# Shaping a nanobody to the FKBP-type domain of trigger factor

A site that mixes aromatic side chains, glycine-rich loops and exposed β-strands poses a double chemical problem: a binder must cover nonpolar surface while finding partners for the polar groups it shields from water. Here that site lay on the FKBP-type PPIase domain of trigger factor from *Neisseria meningitidis* serogroup B. Nothing was measured; all structures and effects on binding were computed.

Target sequence: GDRVIIDFEGKIDGEPFAGGASKNYAFVLGASQMLPEFEAGVVGMKAGESKDVTVNFPEDYHGKDVAGKTAVFTITLNNVSEATLP

Starting nanobody: DVQLVESGGGLVQPGGSLRLSCAYSGSTDNILAVDWYRQAPGKERELVAGIYEGGLFGADSTNYADSVKGRFTISRDSAKNTVYLQMNSLKPEDTAVYYCNALRAADGGYYDYWGQGTQVTVSS

Each mutant was made from, and compared with, the best design so far, called the template. Residues are numbered sequentially along each chain, not by an antibody scheme, and belong to the nanobody unless assigned to the target.

## The glycine pair in CDR2

The swap G54→R added a long, charged side chain to a residue whose backbone hydrogen-bonded to target S22. The mutant was predicted to bind about as well as the template and was not kept. The backbone bond survived, and framework residues Q39 and Y99 gained contact with target L85. Arginine apparently fitted without finding a partner.

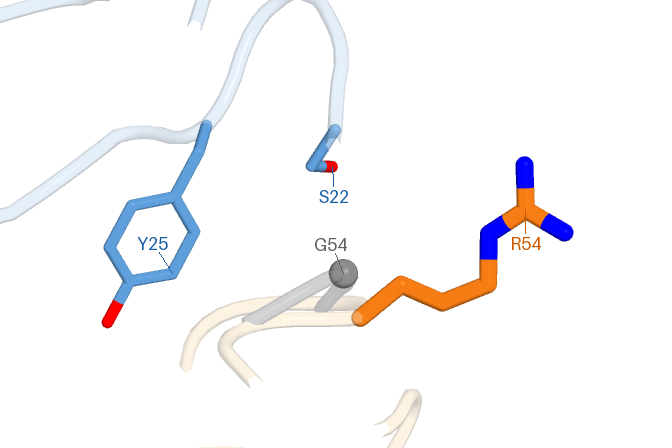
G54→R beside target S22 and Y25, with the old residue gray, the new orange and the target's blue. The close-ups each come from a single predicted structure, whose polar contacts are dashed; the description keeps to bonds found in a majority of the models.

G54→I placed a branched hydrocarbon at the same contact with target S22. A weaker binder was expected, and no reliable pose emerged. Since arginine had been tolerated, branching close to the backbone was a likelier cause than size.

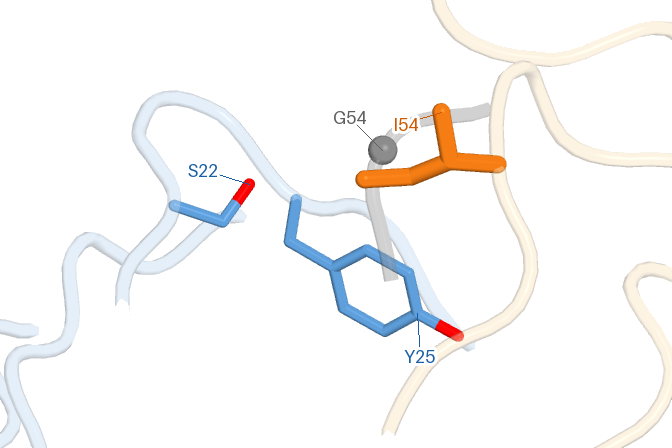
G54→I beside target S22 and Y25.

G54→M was combined with G55→R, which replaced a glycine that grazed target F8 and Y25. This mutant was predicted to bind worse. Its placement was uncertain; losing both glycines may have restricted the loop, but neither swap could be blamed alone.

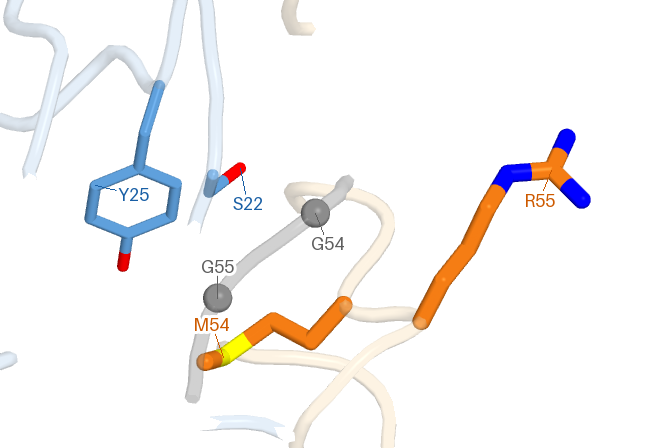
G54→M and G55→R overlaid on the template's pose, near target S22 and Y25.

## Aromatic and aliphatic contacts in CDR3 and CDR2

In CDR3, Y110→A removed a ring that lay against target strand residues I5, N24 and N79, at a position that also hydrogen-bonded to that N24. The mutant was expected to be a much weaker binder. It could not be placed reliably, plausibly because a methyl group replaced neither the broad packing surface nor the polar contact.

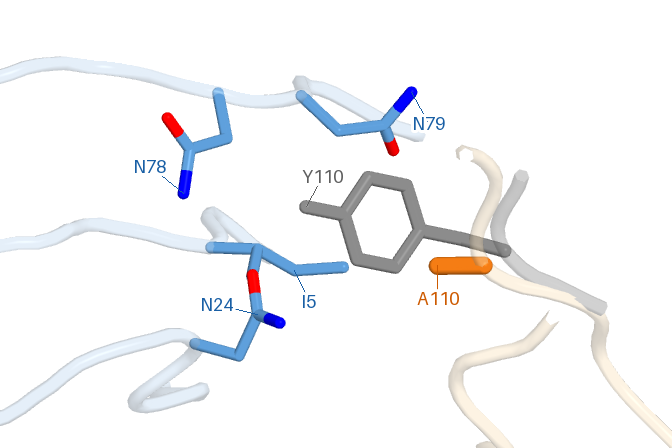
Y110→A overlaid on the template's pose, with target I5, N24, N78 and N79.

L56→I moved the branch point of a CDR2 side chain nestled among target F8, G20, M34 and F73. Predicted binding hardly changed, and leucine stayed. Isoleucine kept these contacts except target G20, while nanobody F57 gained target G63. This greasy patch seemed to accept either isomer.

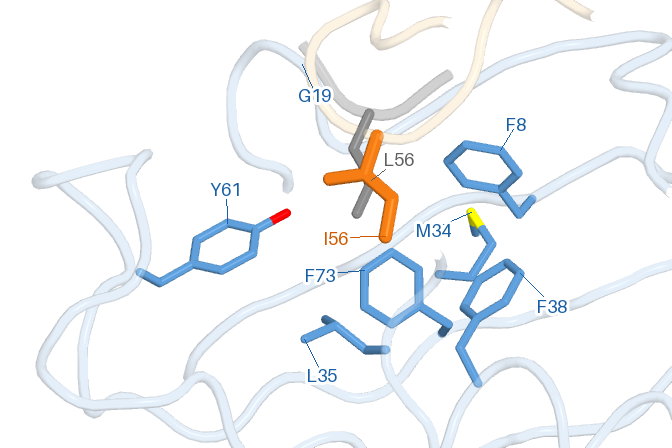
L56→I among target F8, M34, F73 and their neighbors.

Y110→L offered an aliphatic side chain to the tyrosine's partners, target I5, N24 and N79. It was predicted to bind far worse, with no dependable pose. Hydrophobicity alone appeared insufficient on this partly polar surface.

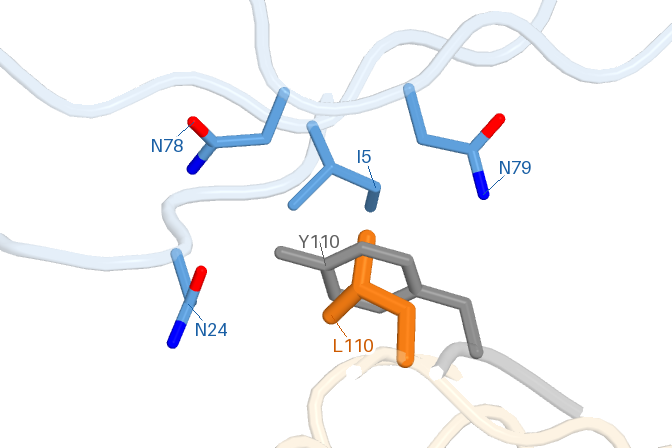
Y110→L facing target I5, N24, N78 and N79.

In CDR2, Y52→L replaced a ring resting on target A26, F27 and Q33. The mutant was expected to be a weaker binder. No trustworthy structure showed why, although leucine may have covered the strand and adjoining loop less well than a flat ring.

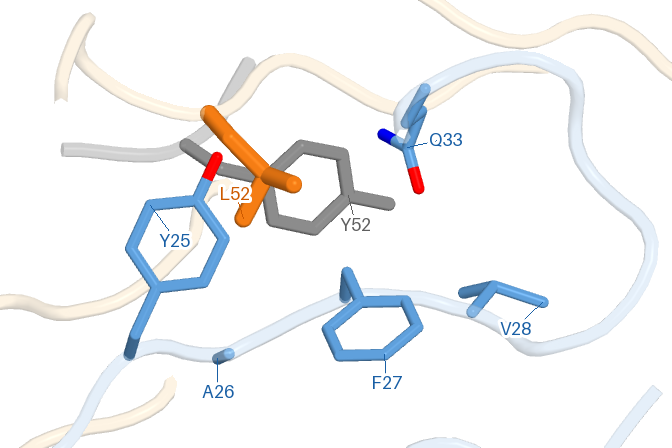
Y52→L near target Y25, A26, F27, V28 and Q33.

Y110→I put a β-branched residue where tyrosine met target I5, N24 and N79. The prediction was for much worse binding, again without a settled pose. Together, the alanine, leucine and isoleucine mutants suggested a need for the ring, its hydrogen bond or both.

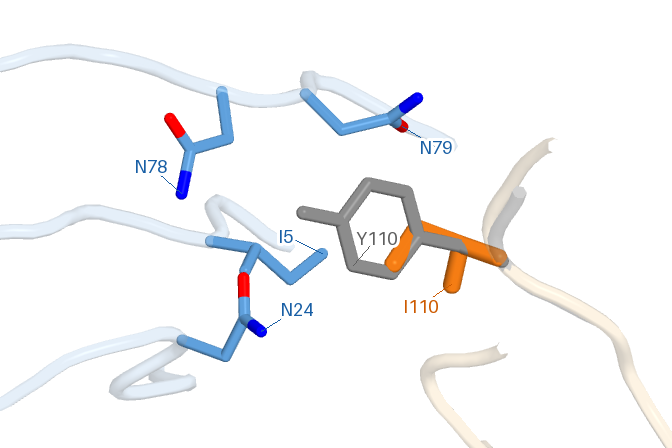
Y110→I facing target I5, N24, N78 and N79.

## The CDR2 tip and the target's loops

F57→M altered a residue that touched target F17, A18, G19, Y61 and V66 and shared a backbone-to-backbone hydrogen bond with that G19. The mutant was predicted to bind better and became the template. Methionine retained the bond and all the packing except that with target A18. With no contact gained, the reason was unclear; a flexible chain perhaps fitted between the loops more easily than a rigid ring.

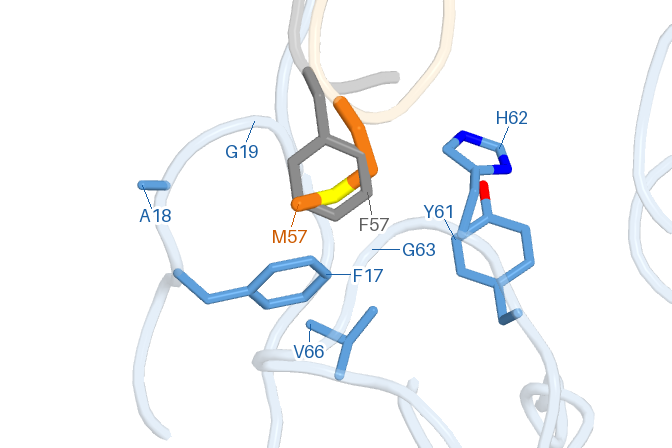
F57→M among target loop residues including F17, A18, G19, Y61 and V66.

G55→V, at the glycine skimming target F8 and Y25, came with M57→Y, at the methionine lying between the target's loops. The pair was expected to give a weaker binder. Valine packed against both aromatics, while tyrosine touched target Y61, G63 and V66 and traded the bond to target G19 for bonds to target A18 and H62. Y52 and Y110 gained contacts, but the bonds from G54 to target S22 and from S61 to target Y25 disappeared. CDR2 had probably been displaced, by either swap or both.

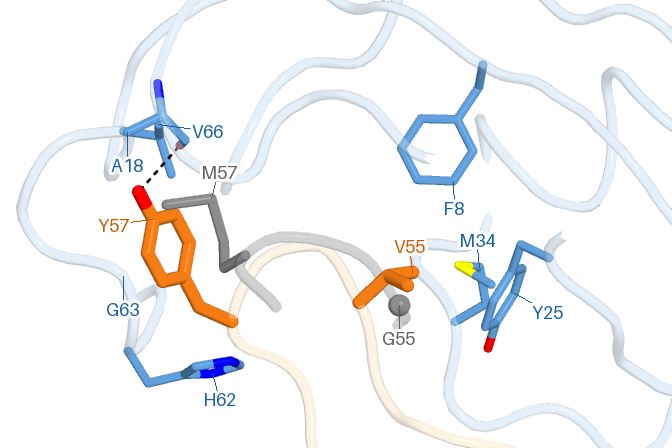
G55→V and M57→Y with target F8, A18, Y25, H62, G63 and V66.

G58→P replaced a glycine that only brushed target G19. This mutant was predicted to bind far worse and had no reliable placement. Proline restricts backbone angles and lacks an amide hydrogen, so it may have distorted the loop beside M57's backbone bond.

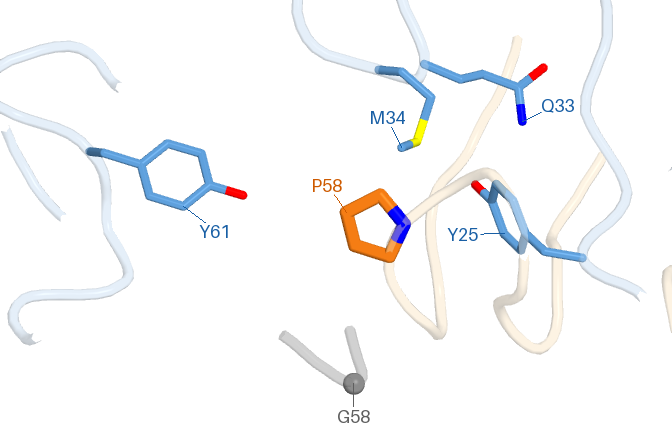
G58→P overlaid on the template's pose, near target Y25, Q33, M34 and Y61.

G55→I changed only the glycine next to target F8 and Y25. A weaker binder was expected. Isoleucine packed against both rings, and new hydrogen bonds linked L56 to target Y61 and N101 to target R3. However, Y52 left target Q33, and the backbone bonds to target S22 and G19 were lost, as in the valine-containing mutant. Added packing seemingly could not repay the disturbance to the loop.

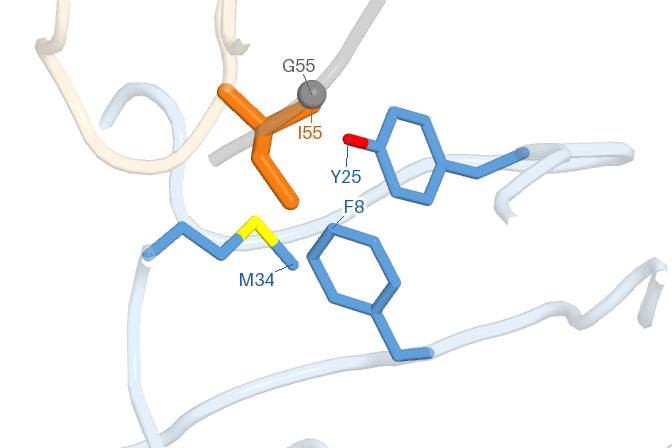
G55→I beside target F8, Y25 and M34.

## CDR1 at the interface margin

D35→A removed a carboxylate in marginal contact with target R3. The mutant was expected to be a stronger binder, and A35 joined M57 in the template. Alanine made no persistent target contact; elsewhere, N63 gained a hydrogen bond to target Q33, while D112 and W114 lost packing against target A83. These changes did not clearly explain the gain. A poorly paired charge is costly to shield from water, so its removal may have helped.

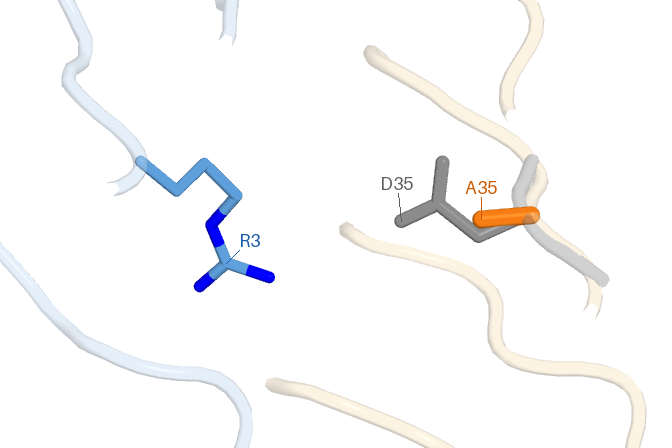
D35→A near target R3.

## Combined swaps in CDR2 and CDR3

G54→D and L56→E introduced acids at the backbone contact with target S22 and at the leucine then touching target F8, F57 and F73. The mutant was predicted to bind far worse. The pose shifted, leaving D54 and E56 only glancing contacts with target Y25 and G19, respectively. M57 lost its backbone bond and moved onto target F8 and F57. The aromatic patch probably disfavored a carboxylate, although the swaps were not separated.

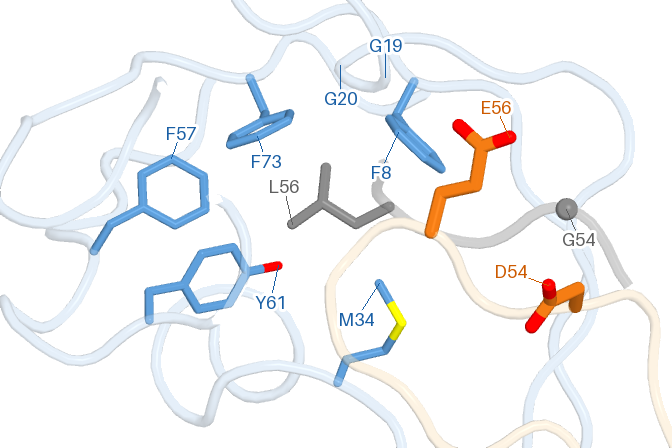
G54→D and L56→E with target F8, G19, F57, F73 and nearby residues.

Y52→R and Y110→H exchanged the tyrosine on target A26, F27, V28 and Q33 and the one on target I5, N24, N78 and N79. A much weaker binder was expected. Arginine lay against target Y25 and bonded to the backbone of target A26. Histidine kept the bond to target N24 but packed only against target I5 and N79. S61 also lost its bonds to target Y25 and Q33. Reduced coverage at either site could have been responsible.

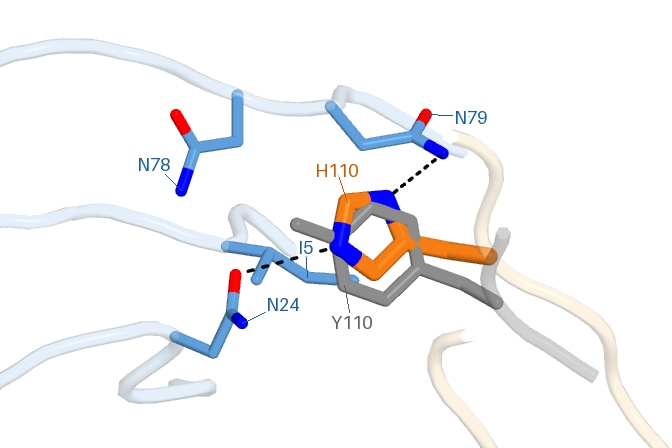
Y110→H facing target I5, N24, N78 and N79.

E53→M changed a residue at the fringe of target Y25, and M57→L one then contacting target F17, G19 and V66. This mutant was predicted to bind better, and both swaps were kept. M53 remained peripheral, while L57 retained only the packing and backbone bond with target G19. The contacts did not account for the improvement, which might have reflected the lost charge, leucine's shape or both.

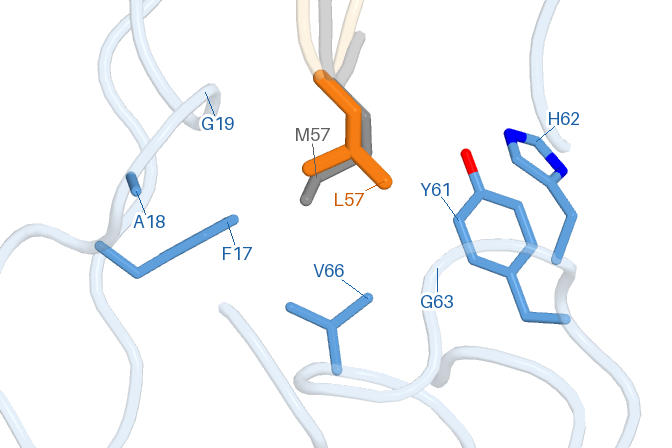
M57→L among target loop residues including F17, G19, Y61 and V66.

## The interface as a whole

The best design carried D35→A, E53→M and F57→L. It was predicted to bind far better than the starting nanobody, with moderate confidence in its modelled interface.

Final nanobody: DVQLVESGGGLVQPGGSLRLSCAYSGSTDNILAVAWYRQAPGKERELVAGIYMGGLLGADSTNYADSVKGRFTISRDSAKNTVYLQMNSLKPEDTAVYYCNALRAADGGYYDYWGQGTQVTVSS

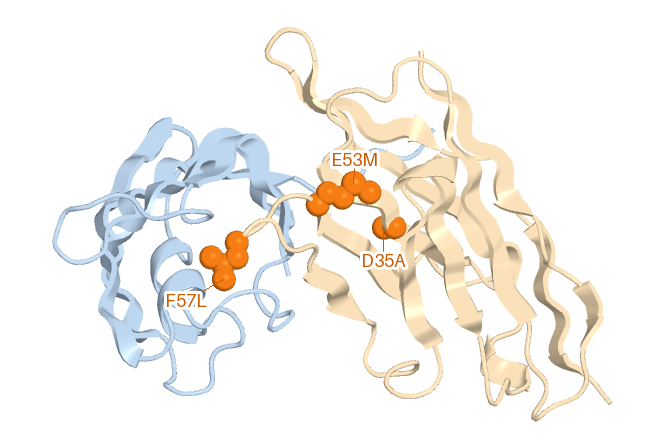
The final complex, with the target pale blue, the nanobody pale orange and the changed side chains as orange spheres.

The predictions favored tyrosines at nanobody positions 52 and 110 against the target's strands, and leucine or isoleucine at 56 against its aromatic patch. They also favored a CDR2 backbone bonded to target S22 and G19, with glycines at 55 and 58 and a nonaromatic hydrophobic residue at 57. Alanine was preferred to aspartate at 35, whereas methionine at 53 was supported only together with leucine at 57. The salt bridge from D112 to target R3 and framework contacts with target Q33 and A83 to P86 extended the interface, but those residues were never swapped.

The predictions argued against aliphatic replacements for the tyrosines, β-branching at 54 or 55, proline at 58 and paired acids at 54 and 56. Preserving the loop's backbone bonds appeared to matter more than adding side-chain contacts.